Mutating a minibinder against a putative L-asparaginase II from Ilumatobacter

The binder covered a target surface made largely of loops, flanked by arginine-bearing helices and a few strands. Basic and acidic side chains lay there alongside small nonpolar patches. The target was a putative L-asparaginase II from Ilumatobacter, possibly a single domain of it, and the binder was a helical miniprotein of 64 residues.

Target sequence: MTIGLASDSVEVIATVTRNDVDESLHHGLGVVLGADGSVVASIGDIDAPIYPRSSLKPFQAAAMVDAGLDLPGHLLALAASSHSGEARHLDGTVEILQRHGLGVEALRNTPARPYGAEARAAARAAGIAPSSLQQNCSGKHAAMLATCVVNGWSIDDYLALDHPLQVAISSTIEALGATVEHVGIDGCGAPTHVLSLIGTARAIREIAVSGSPVGVAMNEHPLMVGGTGRDVSEWIAAVPGLVAKDGAQGVMVLALPDGRAAALKIADGSDEVRRAVTVQALRHLGVDVDGEHAAVRDRVAVRVLGHGEPVGSVVPRSWS

Starting binder: SELEEALESLKNMEPGAKAKARSAIISAIESGEISKDQLDGEVYLLDDMNSEQLADIIKDLLEK

Here is the predicted structure of the unmutated complex.
């Protein structure tokens, strides 16, 4: 069996217009599940295997909670975050570590400056070098280390595939209704699982439907999940009950407590296209993005500029 | 410059702008136009960065 995204698995999911001309085509996959878990809309081959990337973080956090991790809601949301590196995120990451007798030196994630533009500019102005603490996965890594401490597991190799933490994560992903088809290494250095698109949607649906502490925490603390001005944080804040997580390479997962859910992947990994297609996924979920939430839609919209002026947009396709 | 062209492409959301930006950053490092130290750690994350992040990096590089 061939593993990976194939050219015949994807369909045109969005176009970019410039002065009323379609300039770029973007391919992808999308699936929407109804409240009963049945497929109600889709585009592309929803059985195609993908890397959900950081969209796995709610599943990873659920495994950690099942393994005994006990954090207040805002820190649990941070454990499932791709944070912007704001003070709230760095302070929260340090707090997770300190609660478990650890310092930032225990973190093994790839060092970087903050993901968020304002936080990044502030770090550069202060002369702060890239660090594991500032990198957008540091909350997850702190929570992984905390889970190791709670269980008496080694903290030196917590990213190894055969480490009990990573075994528990793979088992939890399967218990949530997805099949792990392969395991790679993500940009932060953690194992990253290959799932089908529909398996990814089923797993995030289960987080929301079960009343998981992770889903509750993410919904209650949208700024911890992403940060100021991030589309994921804006949508969680605006849509009652929404659990959402973006992932690198154009991934988004969405779920509501009544069982509606969605997952999408932009084939070329464009985050800008992912942001526009998220709006289309929300439409298919029945969220009133064009009326009640039009202000949010417009605030997070991707701009196509010509000489500094708006000249086009990213136009998502309807799914069938 | 290649960096300046890439920045403009990112700001305008032109086709292939991210790939152009990554190539421009790597090319500038390989030629010695900019120092690897300016991108410590972040070089390993370039493939996962969105247009805003790449633009911020390029703006910072052009100020030097």
């Amino acid at each position: 069996m061939t593993i990976g995204l194939a050219s015949d698995s994807v369909e045109v999911i969005a176009t970019v217009t410039r002065n009323d001309v379609d300039e770029s085509l973007h391919h992808g996959l999308g699936v929407v599940l109804g409240a009963d878990g049945s497929v109600v809309a889709s585009i592309g081959d929803i059985d195609a295997p993908i890397y959900p990337r950081s969209s796995l973080k709610p599943f990873q956090a659920a495994a950690m909670v099942d393994a005994g991790l006990d954090l207040p809601g805002h820190l649990l949301a941070l454990a499932a975050s791709s944070h912007s590196g704001e003070a709230r995120h760095l302070d929260g990451t340090v707090e997770i570590l300190q609660r478990h007798g650890l310092g930032v030196e225990a973190l093994r994630n790839t060092p970087a400056r903050p993901y968020g533009a304002e936080a990044r500019a502030a770090a550069r102005a202060a002369g702060i070098a890239p660090s594991s603490l500032q990198q957008n996965c540091s909350g997850k890594h702190a929570a992984m280390l905390a889970t190791c401490v709670v269980n008496g597991w080694s903290i030196d190799d917590y990213l190894a595939l055969d480490h009990p933490l990573q075994v528990a994560i793979s088992s939890t992903i399967e218990a949530l209704g997805a099949t792990v088809e392969h395991v790679g290494i993500d940009g932060c250095g953690a194992p990253t699982h290959v799932l089908s698109l529909i398996g990814t949607a089923r797993a995030i649906r289960e987080i929301a439907v079960s009343g998981s502490p992770v889903g509750v925490a993410m919904n209650e603390h949208p700024l911890m999940v992403g940060g100021t001005g991030r589309d994921v944080s804006e949508w969680i804040a605006a849509v009652p009950g929404l659990v959402a997580k973006d992932g690198a390479q154009g991934v988004m997962v969405l779920a509501l407590p009544d069982g509606r859910a969605a997952a999408l992947k932009i084939a070329d990994g464009s985050d800008e296209v992912r942001r526009a297609v998220t709006v289309q996924a929300l439409r298919h979920l029945g969220v009133d993005v064009d009326g009640e939430h039009a202000a949010v839609r417009d605030r997070v919209a991707v701009r196509v500029l010509g000489h500094g002026e708006p000249v086009g947009s990213v136009v998502p396709r309807s799914w069938s | 410059s290649e960096l300046e062209e890439a920045l403009e492409s990112l700001k305008n959301m032109e086709p292939g702008a991210k790939a152009k930006a990554r190539s421009a950053i790597i090319s500038a490092i390989e030629s010695g136009e900019i120092s690897k130290d300016q991108l410590d750690g972040e070089v390993y994350l370039l493939d996962d960065m969105n247009s805003e992040q790449l633009a911020d990096i390029i703006k910072d590089l052009l100020e030097k």

All structures, and all verdicts on whether binding rose, fell or held, came from computation rather than measurement. Each mutant was compared with the parent, meaning the best design up to that point.

1. Changing binder leucine 45 to isoleucine and glutamate 52 to methionine was predicted to impair binding. In the parent, Leu45 in the third helix rested against target Thr110 and Gly187. Glu52 in the fourth helix formed a salt bridge with target Arg275, though it also sat near the like-charged Glu272. The mutant could not be placed reliably, so its contacts were unknown. Earlier branching of the side chain at 45 or the loss of charge at 52 could have been responsible, and neither mutation was kept.

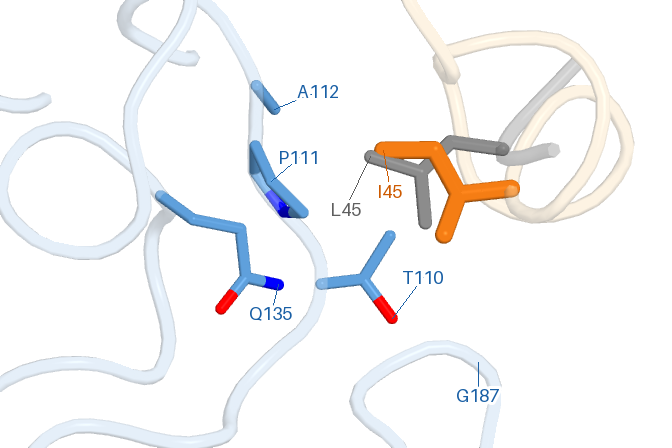
Leucine 45 to isoleucine near target Thr110, Ala112 and Gly187, with the old side chain gray, the new one orange and target residues blue. Each close-up shows one of several predicted models, with close polar atoms joined by dashes; the text counts only contacts that most of the models share.

2. For binder glutamate 42 to aspartate, the predicted effect was negative. From the third helix, Glu42 had lain against target Ala112 and Arg113, hydrogen bonded to the Arg113 backbone and paired with the charges of Arg113 and Arg120. No dependable binding mode emerged for the mutant. Aspartate keeps the charge but is one methylene shorter, which suggested that reach mattered here. The parent stayed.

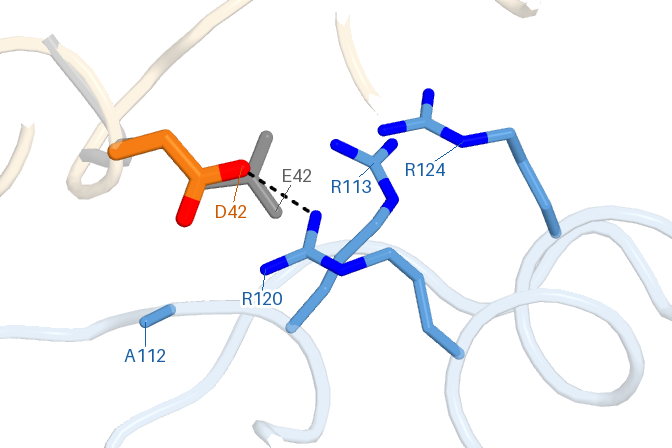
Glutamate 42 to aspartate beside target Ala112, Arg113 and Arg120.

3. Binder isoleucine 57 to valine gave a large predicted gain. Ile57, in the fourth helix, had leaned on target Arg120, which the smaller valine only grazed. The neighboring binder Asp56 now settled against that arginine, while Glu42 lost its packing on target Arg113. Trimming the side chain may have let Arg120 approach an acidic partner, but these modest changes did not explain the size of the gain. This mutant became the parent.

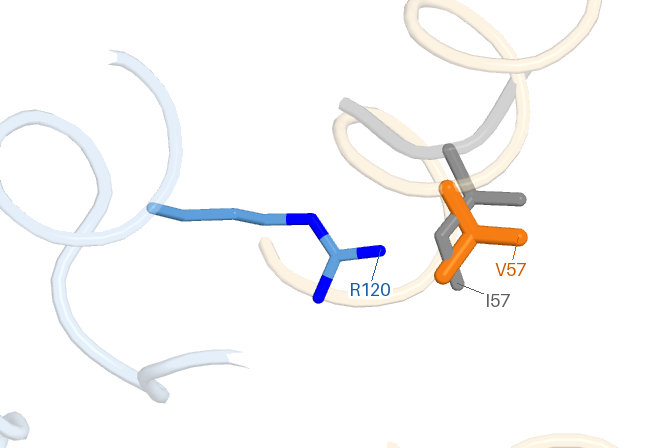
Isoleucine 57 to valine next to target Arg120.

4. The mutant with binder leucine 45 to glutamate ranked lower and was dropped. Glu45 touched target Ala112 in place of Thr110 and Gly187, and the binder shifted. At the other end of the interface, binder Met13 picked up target Val16 and His26, while Asn12 left target Leu305 and Pro15 left target Glu23. A carboxylate, which is costly to strip of water, was probably a poor match for the uncharged patch that leucine had covered.

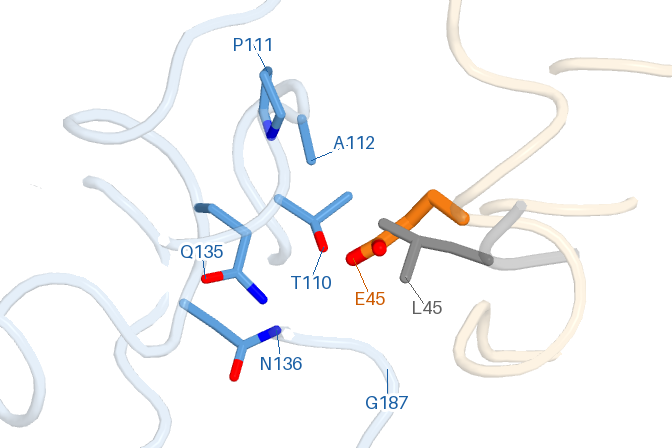
Leucine 45 to glutamate among target Thr110, Ala112, Gln135 and Gly187.

5. Binder glutamate 42 to tyrosine, combined with glutamate 52 to asparagine, was expected to hurt badly. The parent's Glu42 hydrogen bonded to the backbone of target Arg113 and formed a salt bridge with Arg120, while its Glu52 paired with target Arg275. Both replacements were neutral and could not keep those ionic pairs. The mutant's position on the target was too uncertain to read, the blame could not be divided, and both mutations were discarded.

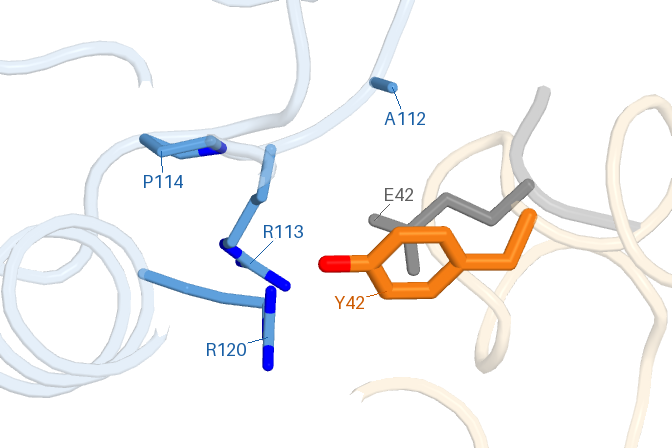
Glutamate 42 to tyrosine near target Ala112, Arg113, Pro114 and Arg120.

6. Pairing binder glutamate 42 to tyrosine with glutamate 63 to tyrosine produced a large predicted loss. Tyr42 merely brushed target Arg113, Arg120 and Arg124, without the glutamate's hydrogen bond or salt bridge. Near the end of the fourth helix, Glu63 had paired with target Arg124, whereas Tyr63 found no lasting partner. Binder Asp56 gained a salt bridge to Arg120, and binder Tyr44 replaced Leu45 against target Thr110. Aromatic rings can stack on arginines, but here they appeared to be poor substitutes for acids. Neither mutation was isolated, and the parent was retained.

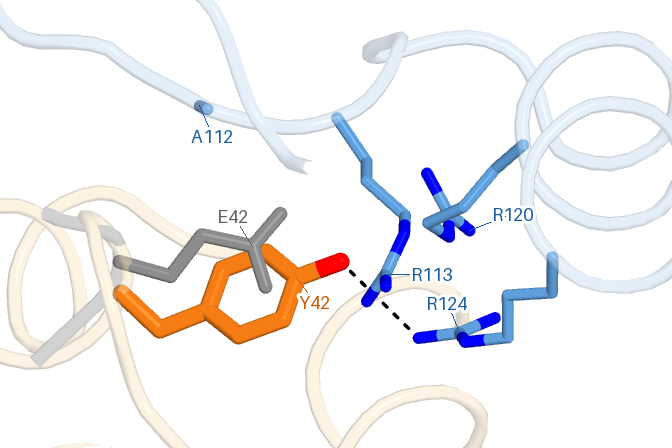
Glutamate 42 to tyrosine with target Ala112, Arg113, Arg120 and Arg124.

7. Binder serine 51 to aspartate was predicted to impair binding. At the start of the fourth helix, Ser51 had hydrogen bonded to target Glu272 through both its backbone and its side chain. Asp51 kept the backbone bond and the packing, but put a negative charge where the hydroxyl had been. Trading a hydrogen bond donor for a repelling carboxylate was the likely cost, even though binder Glu52 no longer sat close to Glu272. Serine stayed.

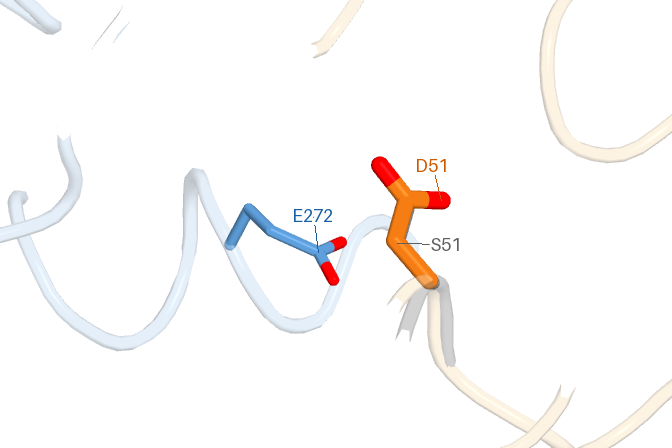
Serine 51 to aspartate facing target Glu272.

8. With binder valine 57 to leucine, predicted binding was essentially unchanged. Valine had skimmed target Arg120, and leucine skimmed Arg124 instead. The binder shifted, so that its Met13 backbone bonded to target His26 and its Pro15 moved from target Glu23 to Ser24 and His26. Since leucine is as large as isoleucine, small size alone seemed an inadequate explanation for valine's earlier advantage. The parent kept Val57.

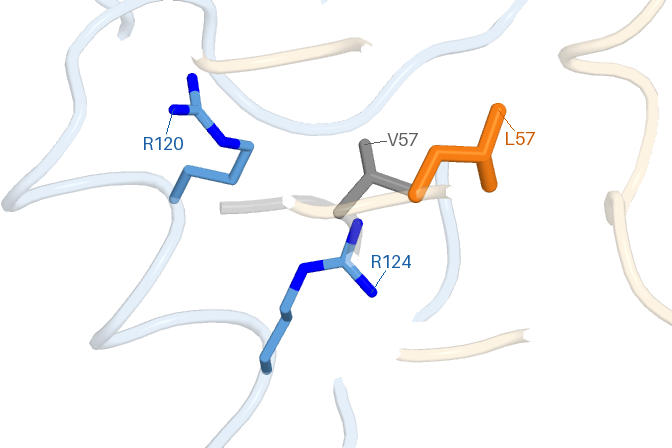
Valine 57 to leucine near target Arg120 and Arg124.

9. Binder aspartate 60 to asparagine ranked far lower. Asp60, in the fourth helix, had formed salt bridges with target Arg120 and Arg124, and it also lay against Arg124 and bonded to it through the binder backbone. The mutant had no trustworthy placement. Because asparagine is nearly the same size and shape but neutral, this single mutation pointed strongly to a need for negative charge. It was not carried forward.

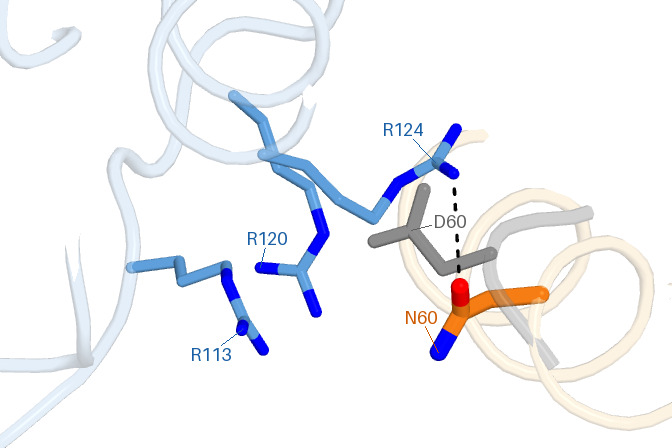
Aspartate 60 to asparagine beside target Arg113, Arg120 and Arg124.

10. Binder lysine 11 to arginine together with leucine 45 to tryptophan had a roughly neutral predicted effect. Lys11, in the first helix, had only just reached target Leu305, and Arg11 made no persistent contact. Trp45 kept leucine's partners, target Thr110 and Gly187, and spread onto Ala112, Gln135 and Cys188 as the binder shifted. The patch apparently had room for a large ring, but the broader contact brought no net benefit in this pairing. The parent remained as it was.

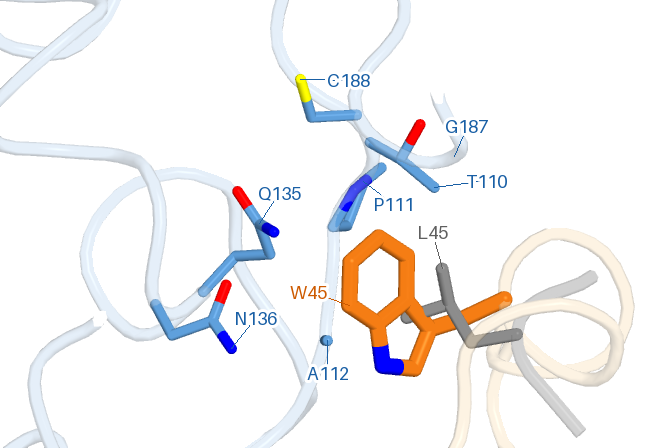
Leucine 45 to tryptophan among target Thr110, Ala112, Gln135, Gly187 and Cys188.

11. Binder asparagine 50 to valine plus aspartate 60 to glutamate was expected to hurt. Asn50, in the loop before the fourth helix, had hydrogen bonded to target Tyr115 and Asp271. Valine still touched Asp271, but its side chain could make neither bond. Glu60 preserved the salt bridge to target Arg124 while losing the one to Arg120, and binder Lys18 lost its pairing with target Glu272. Either mutation could have accounted for the thinner polar network, and both were set aside.

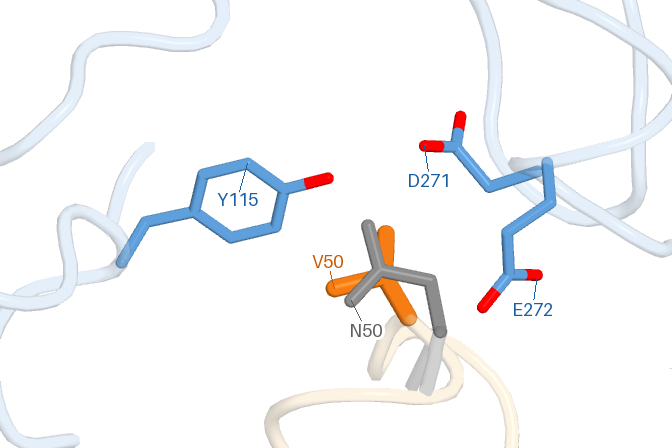
Asparagine 50 to valine near target Tyr115, Asp271 and Glu272.

12. Binder methionine 13 to isoleucine was predicted to improve binding. From the loop after the first helix, Met13 had reached target Glu272, Val302 and Val314. Ile13 kept Glu272, exchanged those valines for Val16 and made a backbone hydrogen bond to target His26. The binder shifted, bringing its Pro15 onto target Ser24 and His26. Similar shifts had appeared in mutants that ranked no higher, so the movement alone was an unlikely cause. The more rigid, branched side chain may have seated the loop better against the target's strands. This mutant became the parent.

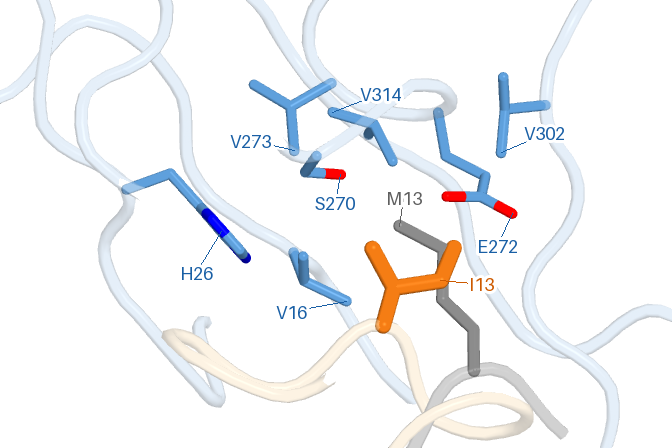
Methionine 13 to isoleucine among target Val16, His26, Glu272, Val302 and Val314.

13. For binder glycine 41 to proline with valine 57 to isoleucine, the predicted effect was positive. Gly41, in the third helix, had scarcely met target Thr110, whereas the proline ring rested on target Pro111. Neither valine nor isoleucine at 57 held a steady target contact in this background. Binder Gln53 gained contact with target Arg120, and Leu45 lost one with Ala112. Added nonpolar contact and a stiffer backbone at 41 offered a plausible explanation, although proline was never tested alone. Both mutations were carried forward, restoring the original residue at 57.

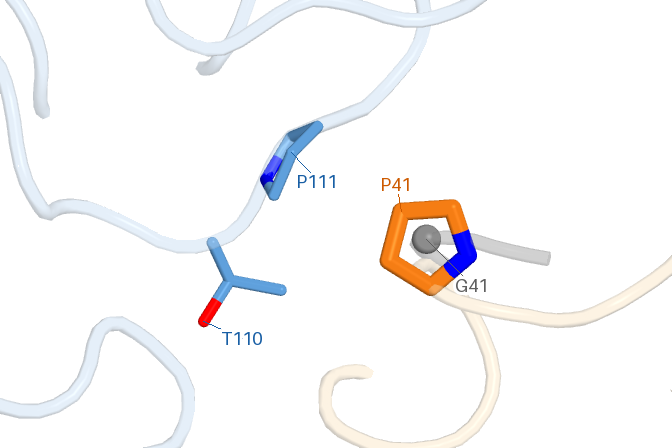
Glycine 41 to proline next to target Thr110 and Pro111.

14. A large predicted loss followed binder glutamate 42 to arginine with aspartate 56 to methionine. In the parent, Glu42 engaged both the backbone and the charge of target Arg113, and Asp56 in the fourth helix paired with target Arg120. The mutant could not be positioned with confidence. Putting a positive charge beside the target's arginines while removing another acid probably spoiled the charge match, though the separate effects were unknown. Neither mutation was kept.

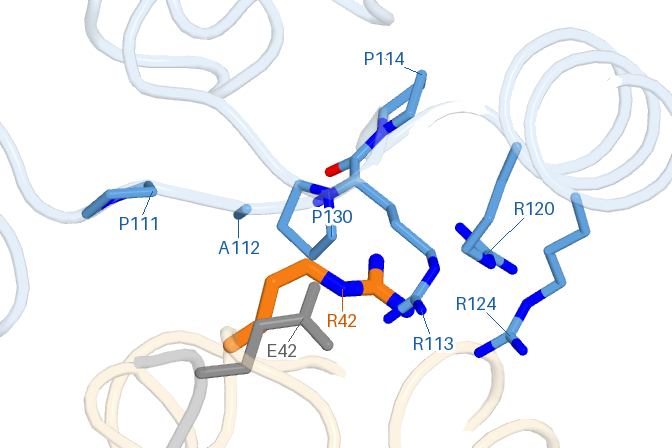
Glutamate 42 to arginine, laid onto the parent's pose, near target Ala112, Arg113, Arg120 and Arg124.

The best design overall was mutant 13, which ranked far higher than the start and had a confidently predicted interface. It differed from the start only by methionine 13 to isoleucine and glycine 41 to proline.

Final binder: SELEEALESLKNIEPGAKAKARSAIISAIESGEISKDQLDPEVYLLDDMNSEQLADIIKDLLEK

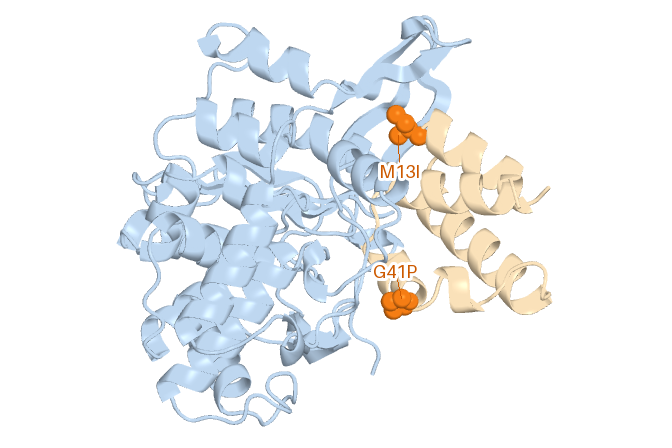
The whole final complex, with the target pale blue, the binder pale orange and side chains that differ from the start as orange spheres.

Against this target, the predictions favored acidic side chains facing Arg113, Arg120 and Arg124. The clearest cases were glutamate at binder position 42 and aspartate at 60, with Asp56 also pairing with Arg120. Near target Tyr115, Asp271 and Glu272, they favored neutral hydrogen bonding residues, namely serine at binder 51 and, less certainly, asparagine at 50. Binder Asp48 paired with target Arg53 and Lys18 with Asp271 in the final model, but neither was varied.

Nonpolar contact was favored from binder Ile13 against target Val16 and Val314, from Leu45 against Thr110 and Gly187, and tentatively from Pro41 against Pro111. Position 57 lay at the margin and showed no consistent preference among the aliphatic residues tried. The changes to avoid, by these predictions, were shortening or replacing the acid at 42, neutralizing 60, and introducing a negative charge at 45 or 51.